# Nanobody designs against a Mucispirillum response regulator

Target, a response regulator from Mucispirillum: MEAKKILVITNDDDVFAKLHFEFDANKYMLQRVSNPLLSVEVLNNNDYYAVVADLSMKEIYMVDMLNNIGFIHTNMPVVLLSSNITADDILLTYEFGFLEILPKDYKKGEVRKLIEEAVVNK

Starting nanobody, numbered sequentially like the target: EVQLVESGGGLVQPGGSLRLSCAASDYSIRFSVPGWYRQAPGKGREFVAAIFRSGNIYYADSVKGRFTISRDNSKNTVYLQMNSLRAEDTAVYYCAAKESGPRGESYWGQGTQVTVSS

Structure prediction before any mutation:
Amino acid sequence: MEAKKILVITNDDDVFAKLHFEFDANKYMLQRVSNPLLSVEVLNNNDYYAVVADLSMKEIYMVDMLNNIGFIHTNMPVVLLSSNITADDILLTYEFGFLEILPKDYKKGEVRKLIEEAVVNK
Amino acid sequence: EVQLVESGGGLVQPGGSLRLSCAASDYSIRFSVPGWYRQAPGKGREFVAAIFRSGNIYYADSVKGRFTISRDNSKNTVYLQMNSLRAEDTAVYYCAAKESGPRGESYWGQGTQVTVSS
Repeated sequence: MEAKKILVITNDDDVFAKLHFEFDANKYMLQRVSNPLLSVEVLNNNDYYAVVADLSMKEIYMVDMLNNIGFIHTNMPVVLLSSNITADDILLTYEFGFLEILPKDYKKGEVRKLIEEAVVNK
Repeated sequence: EVQLVESGGGLVQPGGSLRLSCAASDYSIRFSVPGWYRQAPGKGREFVAAIFRSGNIYYADSVKGRFTISRDNSKNTVYLQMNSLRAEDTAVYYCAAKESGPRGESYWGQGTQVTVSS
């Protein structure tokens, strides 16, 4: 049985480590991308079970990345993380139909639970 | 698809209160928790309030401190408590939900009129 791939878009080692600990390595394989611009290429060439994207840097490329995720994979669950969630971030999450936006200090297991529930209910 | 039914609109004096309800036929994670929007005559649609399944709540700046969004998961219903109403709050209020994914369809209720007038 092939492991389910999770794309994690972050340059934060602690974010990646927290997610890696949260997902069972027997069921999941986490693939990290640190440069948001490269996310388009990996999404074009791979099927992912879900995406977790870290918005903490608030760079202009993040909006383009979010838009490209939507155009490439319209039914794939996407969870956003941020250290400082703004009203604009909330509106983007809602407008792109992403699953959720959470603070980076989210409760352990919450990202996995959200993703698993979203996939099962489809 | 999901069906959304708003209720609770009406005519109220400035400084008054109303409580809007939005009942959803599908409250599963396939759709966002319904959010509130409004449209005044001659103006575009404006975001009012949203609550995410995590419990995170967000308001437009124009309603912060006066409006409160809440939900009752057992009734698949989202509420908007509107206090200290002003003439500029006069609008048709809509709840809306979005199917997951950027290309997911948006579903709108038919709207409920709120009029704030002496």

All structures and binding effects here are computed estimates, untested by experiment.

## F to Y at position 52, P to Q at 102, R to D at 103

In the starting binder, F52 in CDR2 lies against target I90, T93, Y94, E100 and I101. In CDR3, P102 touches target G70, F96 and F98, and R103 touches target F71 and T74. Replacing all three gives a poorer predicted binder with no reliable pose. Each replacement adds polarity or reverses charge at a contact, but their effects cannot be separated. The starting design remains the incumbent, the best so far.

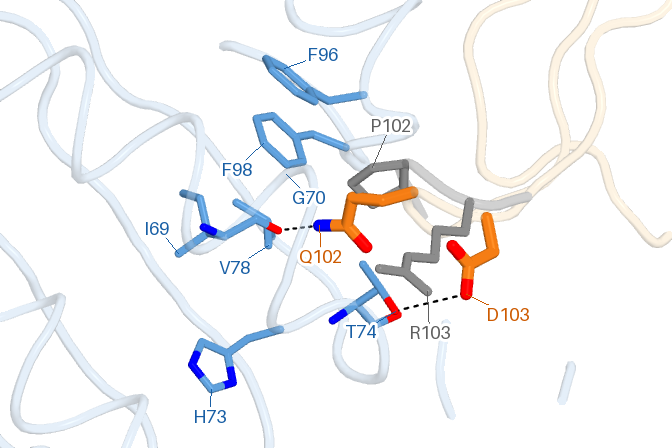
P to Q at 102 and R to D at 103 near target G70, T74, F96 and F98, with old side chains gray, new ones orange and target residues blue. Here and below, any dashes link polar atoms that lie close in one sampled model; the discussion ignores those that don't recur across predictions.

## F to Y at position 52, R to D at 103

This design keeps binder P102 and changes only F52, by target I90 and Y94, and R103, by target F71 and T74. It too is expected to reduce affinity and does not dock convincingly. Restoring proline is therefore not enough to rescue the other replacements in this background.

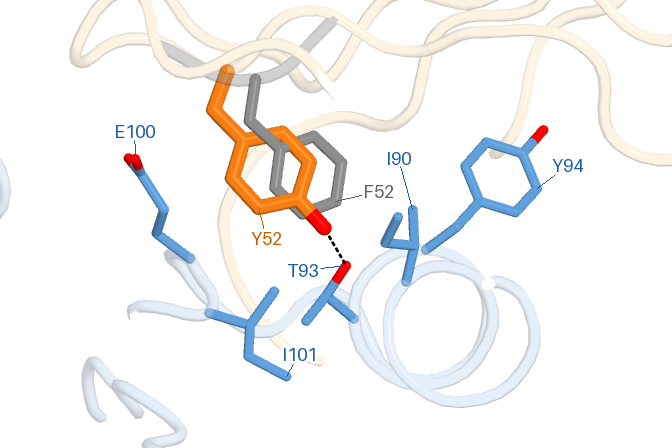
F to Y at 52 beside target I90, T93, Y94, E100 and I101.

## S to E at position 32, S to M at 54, G to R at 101

Binder S32 in CDR1 touches target Y94, S54 in CDR2 hydrogen-bonds to target E100, and G101 in CDR3 pairs its backbone with target G97. Predicted affinity is about unchanged, so the incumbent stays. The pose shifts: E32 finds no stable partner, M54 reaches target K113 and L114, and R101 meets target A118. New packing may roughly offset the lost contacts.

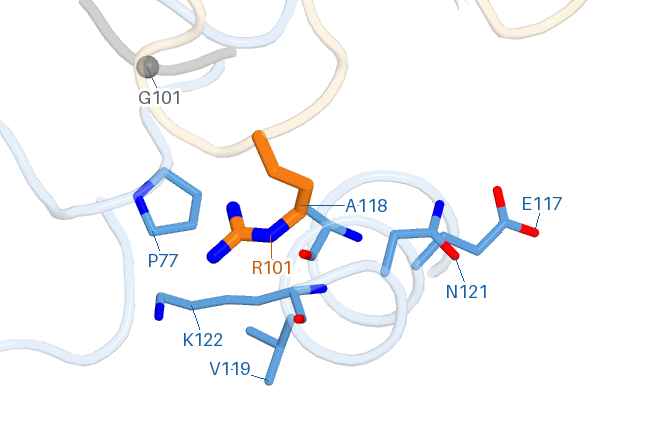
G to R at 101 near target P77, A118 and K122, with the old binder laid onto the new pose.

## G to L at position 101

Binder G101, which bonds to target G97 through its backbone, now changes alone. The design is a comparable predicted binder and is set aside. L101 keeps that bond and adds packing against target N75 and K122, while binder P102 loses target G70. There seems to be room for a larger side chain, without a net gain here.

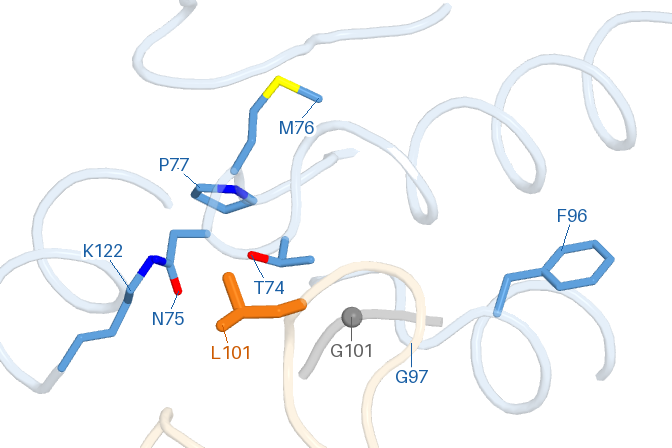
G to L at 101 among target N75, G97 and K122.

## S to N at position 32, G to L at 35, G to L at 101

In CDR1, binder S32 rests on target Y94 and G35 only grazes it, while G101 bonds to target G97. The combination is expected to enhance affinity and becomes the incumbent. In a shifted pose, L35 and binder A96 pack against target Y94, L101 meets target K122, and N32 has no lasting contact. Leucine plausibly fills space beside the aromatic ring that glycine left empty. Since L101 alone made little difference, the CDR1 changes probably contribute, though neither is isolated.

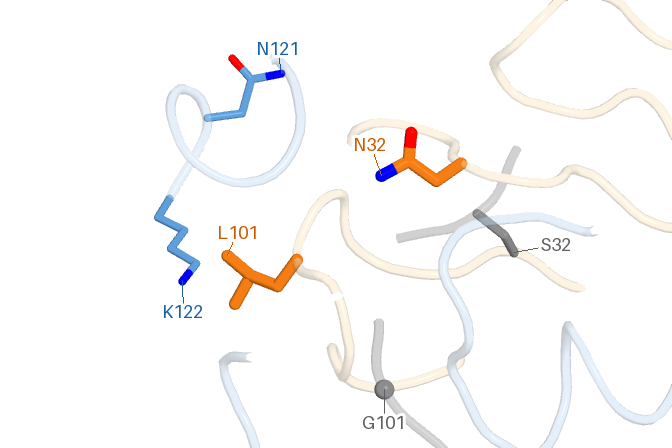
G to L at 101 and S to N at 32 with target N121 and K122, the old binder laid onto the new pose.

## R to K at position 53, S to N at 54, S to R at 106

Binder R53 forms a salt bridge with target E117, R53 and S54 both hydrogen-bond to target E100, and S106 in CDR3 brushes target Y94. The result is a much poorer predicted binder, lacking a dependable pose, and is dropped. The CDR2 replacements may disturb the polar geometry, or arginine may crowd target Y94.

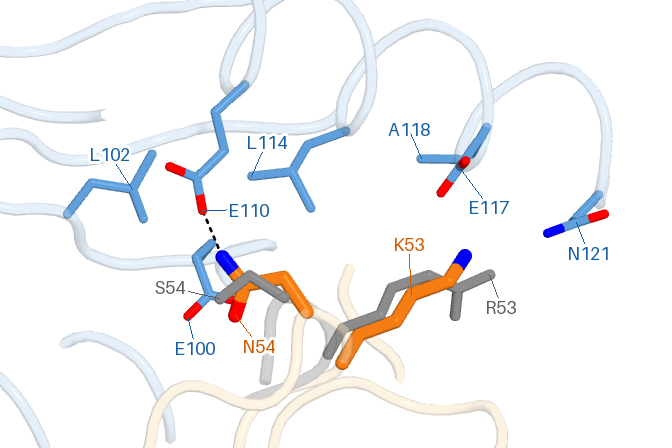
S to N at 54 and R to K at 53 near target E100, E110 and E117.

## K to R at position 98, P to V at 102

In CDR3, binder K98 lies along target Y94 and G97, and P102 now touches target N75, M76 and K122. Expected affinity hardly moves, and the incumbent stands. R98 adds a hydrogen bond to the backbone of target Y94, while V102 contacts only target P77. A gain and a loss may cancel, or both may matter little.

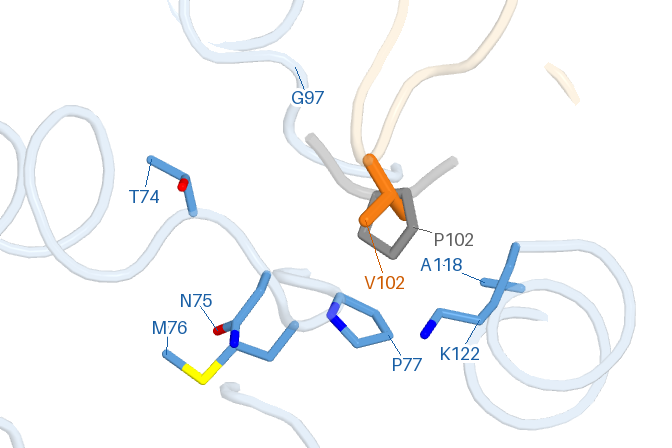
P to V at 102 near target N75, M76, P77 and K122.

## P to Q at position 102

Binder P102, against target N75, M76 and K122, is replaced alone. This yields a better predicted binder and a new incumbent. Q102 packs against target T74, G97 and F98 and forms a backbone hydrogen bond with G97. Unlike proline, glutamine has a backbone NH to donate. Valine has one too, so glutamine's longer, polar side chain probably helps as well.

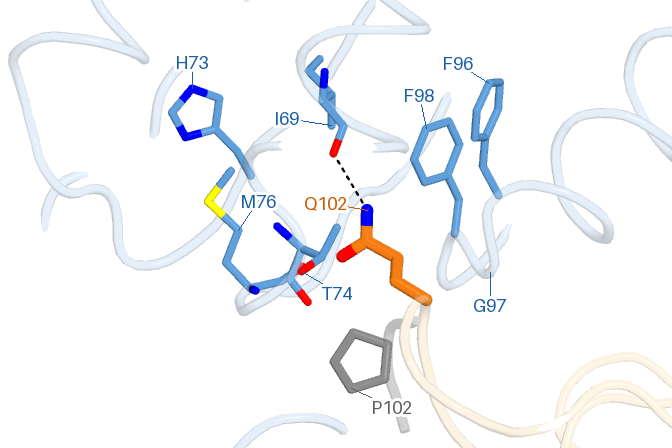
P to Q at 102 near target T74, G97 and F98, with the old binder laid onto the new pose.

## F to Y at position 52, K to R at 98

Binder F52 sits against target T93, E100 and I101, and K98 against target Y94, E95 and G97. Together the replacements are expected to reduce affinity, and neither is kept. R98 bonds to the backbones of target Y94 and E95, but Y52 loses target T93 and binder Q102 loses target T74. The lost packing may outweigh the added bonds.

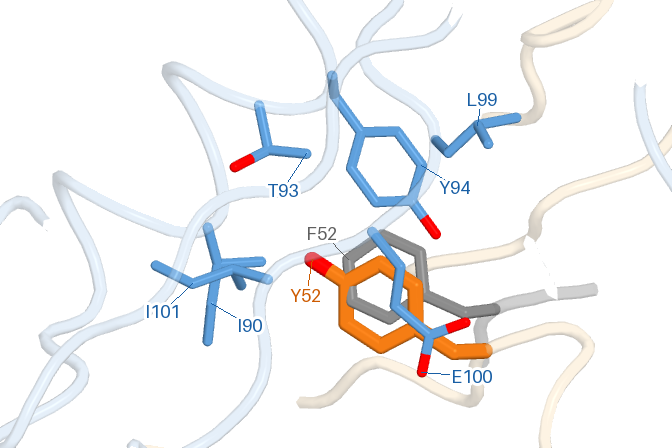
F to Y at 52 amid target T93, Y94, E100 and I101.

## F to Y at position 52

Only a hydroxyl is added to binder F52, the ring touching target T93, E100 and I101. Predicted affinity falls sharply, leaving the incumbent in place. Y52 again loses target T93, and the framework loses both the salt bridge from R45 to target E95 and the packing of F47 on target L91. The hydroxyl may unsettle how this backbone sits on the target. The milder loss in the previous design suggests that R98 partly compensates.

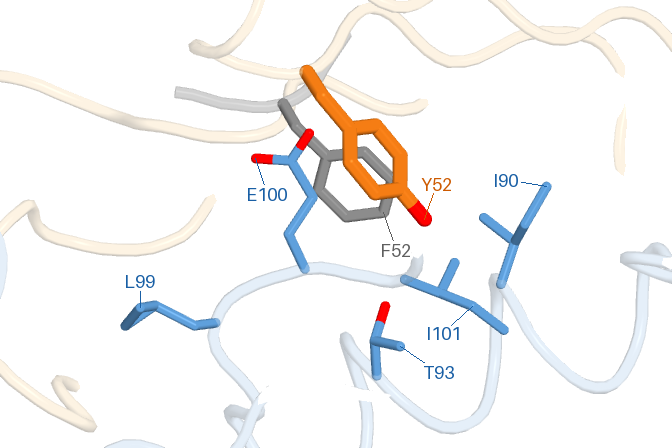
F to Y at 52 next to target T93, E100 and I101.

## P to V at position 34, F to Y at 52

Binder P34 in CDR1 has no consistent target contact, while F52 touches target T93, E100 and I101. This pair is a better predicted binder and takes over as incumbent. V34 also stays off the target and Y52 packs only on target E100, but binder N32 gains a hydrogen bond to the backbone of target L99. Valine is all that separates this design from the previous one, so it presumably acts indirectly, perhaps by relieving proline's constraint on CDR1.

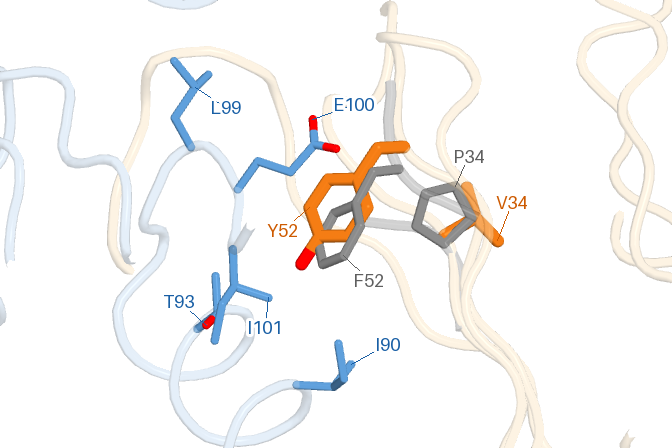
F to Y at 52 and P to V at 34, with target T93, L99, E100 and I101.

## N to D at position 56, Y to D at 58

In CDR2, binder N56 hydrogen-bonds to target E100 and E110, and Y58 packs on target I90 and bonds to the backbone of target I101. The replacements are expected to reduce affinity greatly and are discarded. No credible pose emerges. Likely causes are negative charge facing the glutamates and the loss of the aromatic ring.

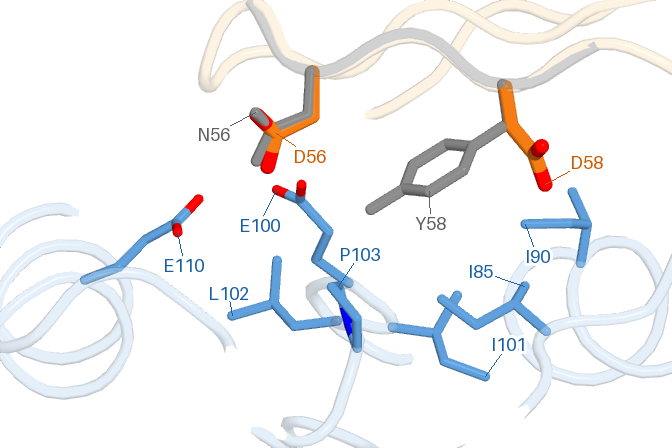
Y to D at 58 and N to D at 56 near target I90, E100, I101 and E110, with the variant laid onto the earlier design's pose.

## N to D at position 56, Y to K at 58

Binder N56, by target E100 and E110, again becomes aspartate, while Y58, by target I90 and I101, takes a positive charge. This is also a far poorer predicted binder with no trustworthy pose, so the incumbent holds. Both designs introduce D56 and remove the tyrosine, and either change could be responsible.

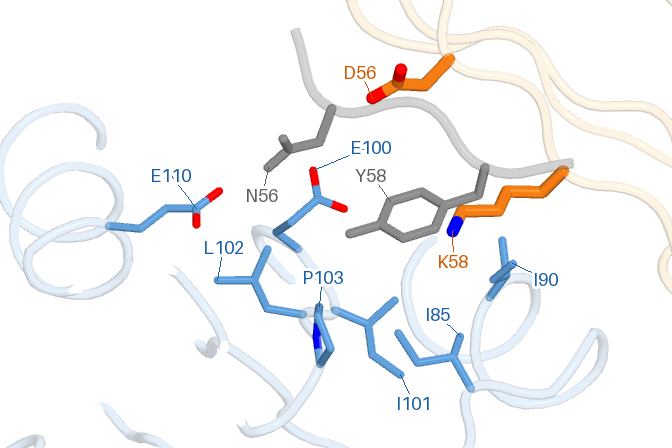
Y to K at 58 and N to D at 56 near target I90, E100, I101 and E110.

## N to S at position 32

Binder N32, hydrogen-bonded to the backbone of target L99, reverts to serine. A large drop in affinity is predicted, and asparagine stays. S32 makes no stable contact, binder N56 loses its bond to target E110, and binder A96 leaves target Y94. Y52 gains contacts with target I90 and T93, apparently too little to compensate. Serine is probably too short to reach target L99 in this pose.

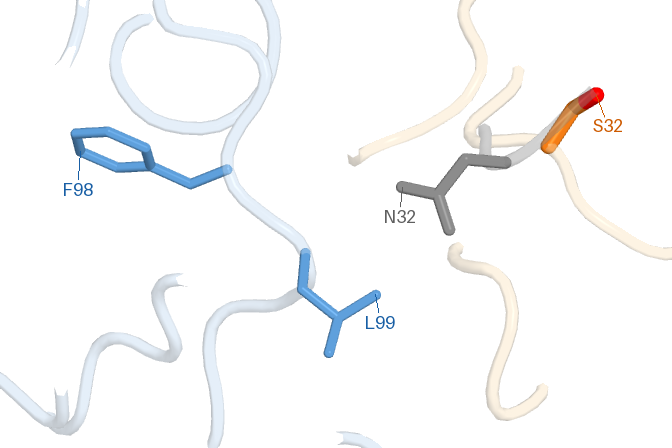
N to S at 32 beside target F98 and L99.

## K to R at position 98, R to D at 103

Binder K98 packs along target Y94, E95 and G97, and R103 touches target T74. The design is expected to enhance affinity and becomes the incumbent. R98 bonds to the backbone of target Y94, while D103 hardly meets T74. Binder L101 gains target M76, and Q102 gains target G70 and a bond to the backbone of target I69. CDR3 appears to settle more closely, though neither replacement can take sole credit. D103 also appeared in the earliest, poorer predicted binders, so context seems to matter.

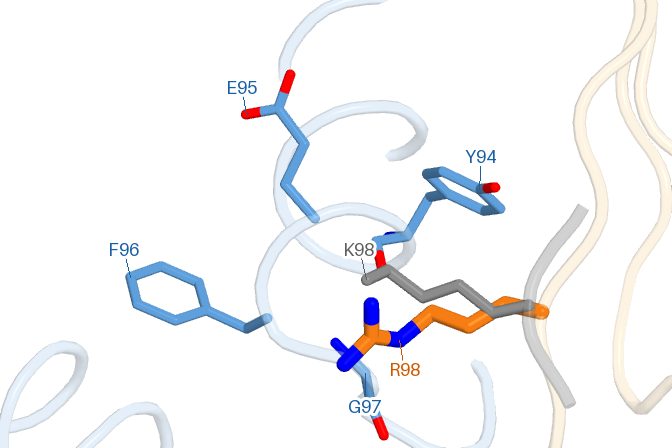
K to R at 98 beside target Y94, E95 and G97.

## N to I at position 32, L to A at 101

Binder N32 bonds to the backbone of target L99, and L101 packs against target M76, P77 and K122. These replacements make a poorer predicted binder and are not retained. I32 touches target L99 but its side chain cannot hydrogen-bond, and A101 only skims L99. Binder R98 and Q102 also lose bonds to the target backbone. Either the missing amide or the reduced bulk could explain the decline.

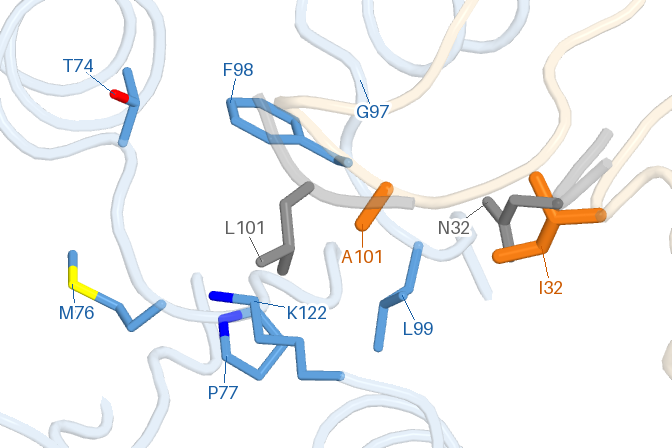
L to A at 101 and N to I at 32 near target M76, P77, L99 and K122.

## V to I at position 33

Binder V33 in CDR1 rests on target Y94. With isoleucine, predicted affinity is essentially the same, and the incumbent remains. I33 keeps that contact while others are traded elsewhere, suggesting that the extra carbon is tolerated but adds little.

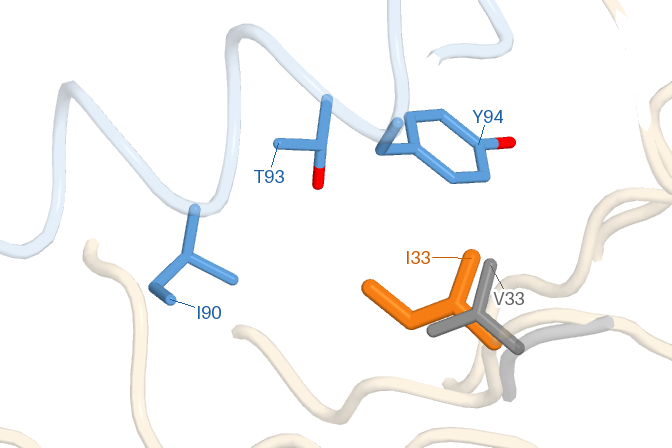
V to I at 33 near target I90, T93 and Y94.

## The final design and what the target favors

The best design carries N32, V34, L35, Y52, R98, L101, Q102 and D103. It is a far better predicted binder than the start, with a confidently modeled interface.

Final sequence: EVQLVESGGGLVQPGGSLRLSCAASDYSIRFNVVLWYRQAPGKGREFVAAIYRSGNIYYADSVKGRFTISRDNSKNTVYLQMNSLRAEDTAVYYCAARESLQDGESYWGQGTQVTVSS

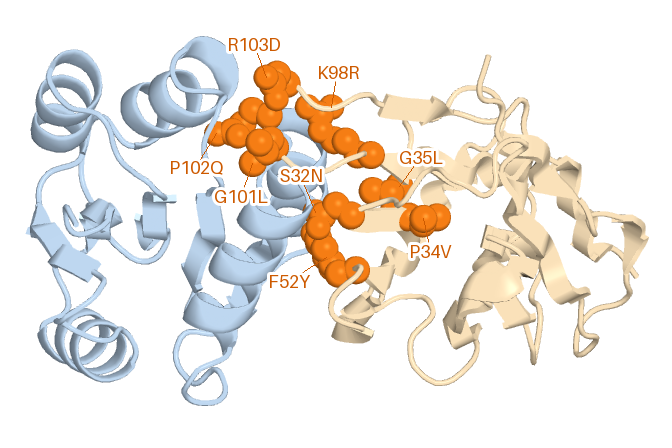
The final complex, with the target pale blue, the binder pale orange and side chains that differ from the start as orange spheres.

The predictions favor nonpolar packing around target Y94, supplied by binder V33, L35 and A96, with A97 and R98 bonding to its backbone. Nearby, framework F47 covers target A87, I90 and L91, and R45 pairs with target E95.

They also favor side-chain amides that reach the target backbone: binder N32 at target L99, and Q102 at target I69, H73 and M76. Next to Q102, the bulky L101 packs on target M76, P77 and K122. In CDR2, neutral hydrogen-bond donors at 54 and 56 suit target E100, with N56 also reaching E110, while the aromatic Y58 spans target I90 and I101.

In this final setting, the predictions argue against shortening N32, returning to proline at 102, or placing charges at 56 and 58 together. Trimming L101 along with a nonpolar residue at 32 is also disfavored, as is changing 53, 54 and 106 together to K, N and R. Some choices depend on their partners: Y52 is favored only alongside V34, and D103 only with R98 in the remodeled interface.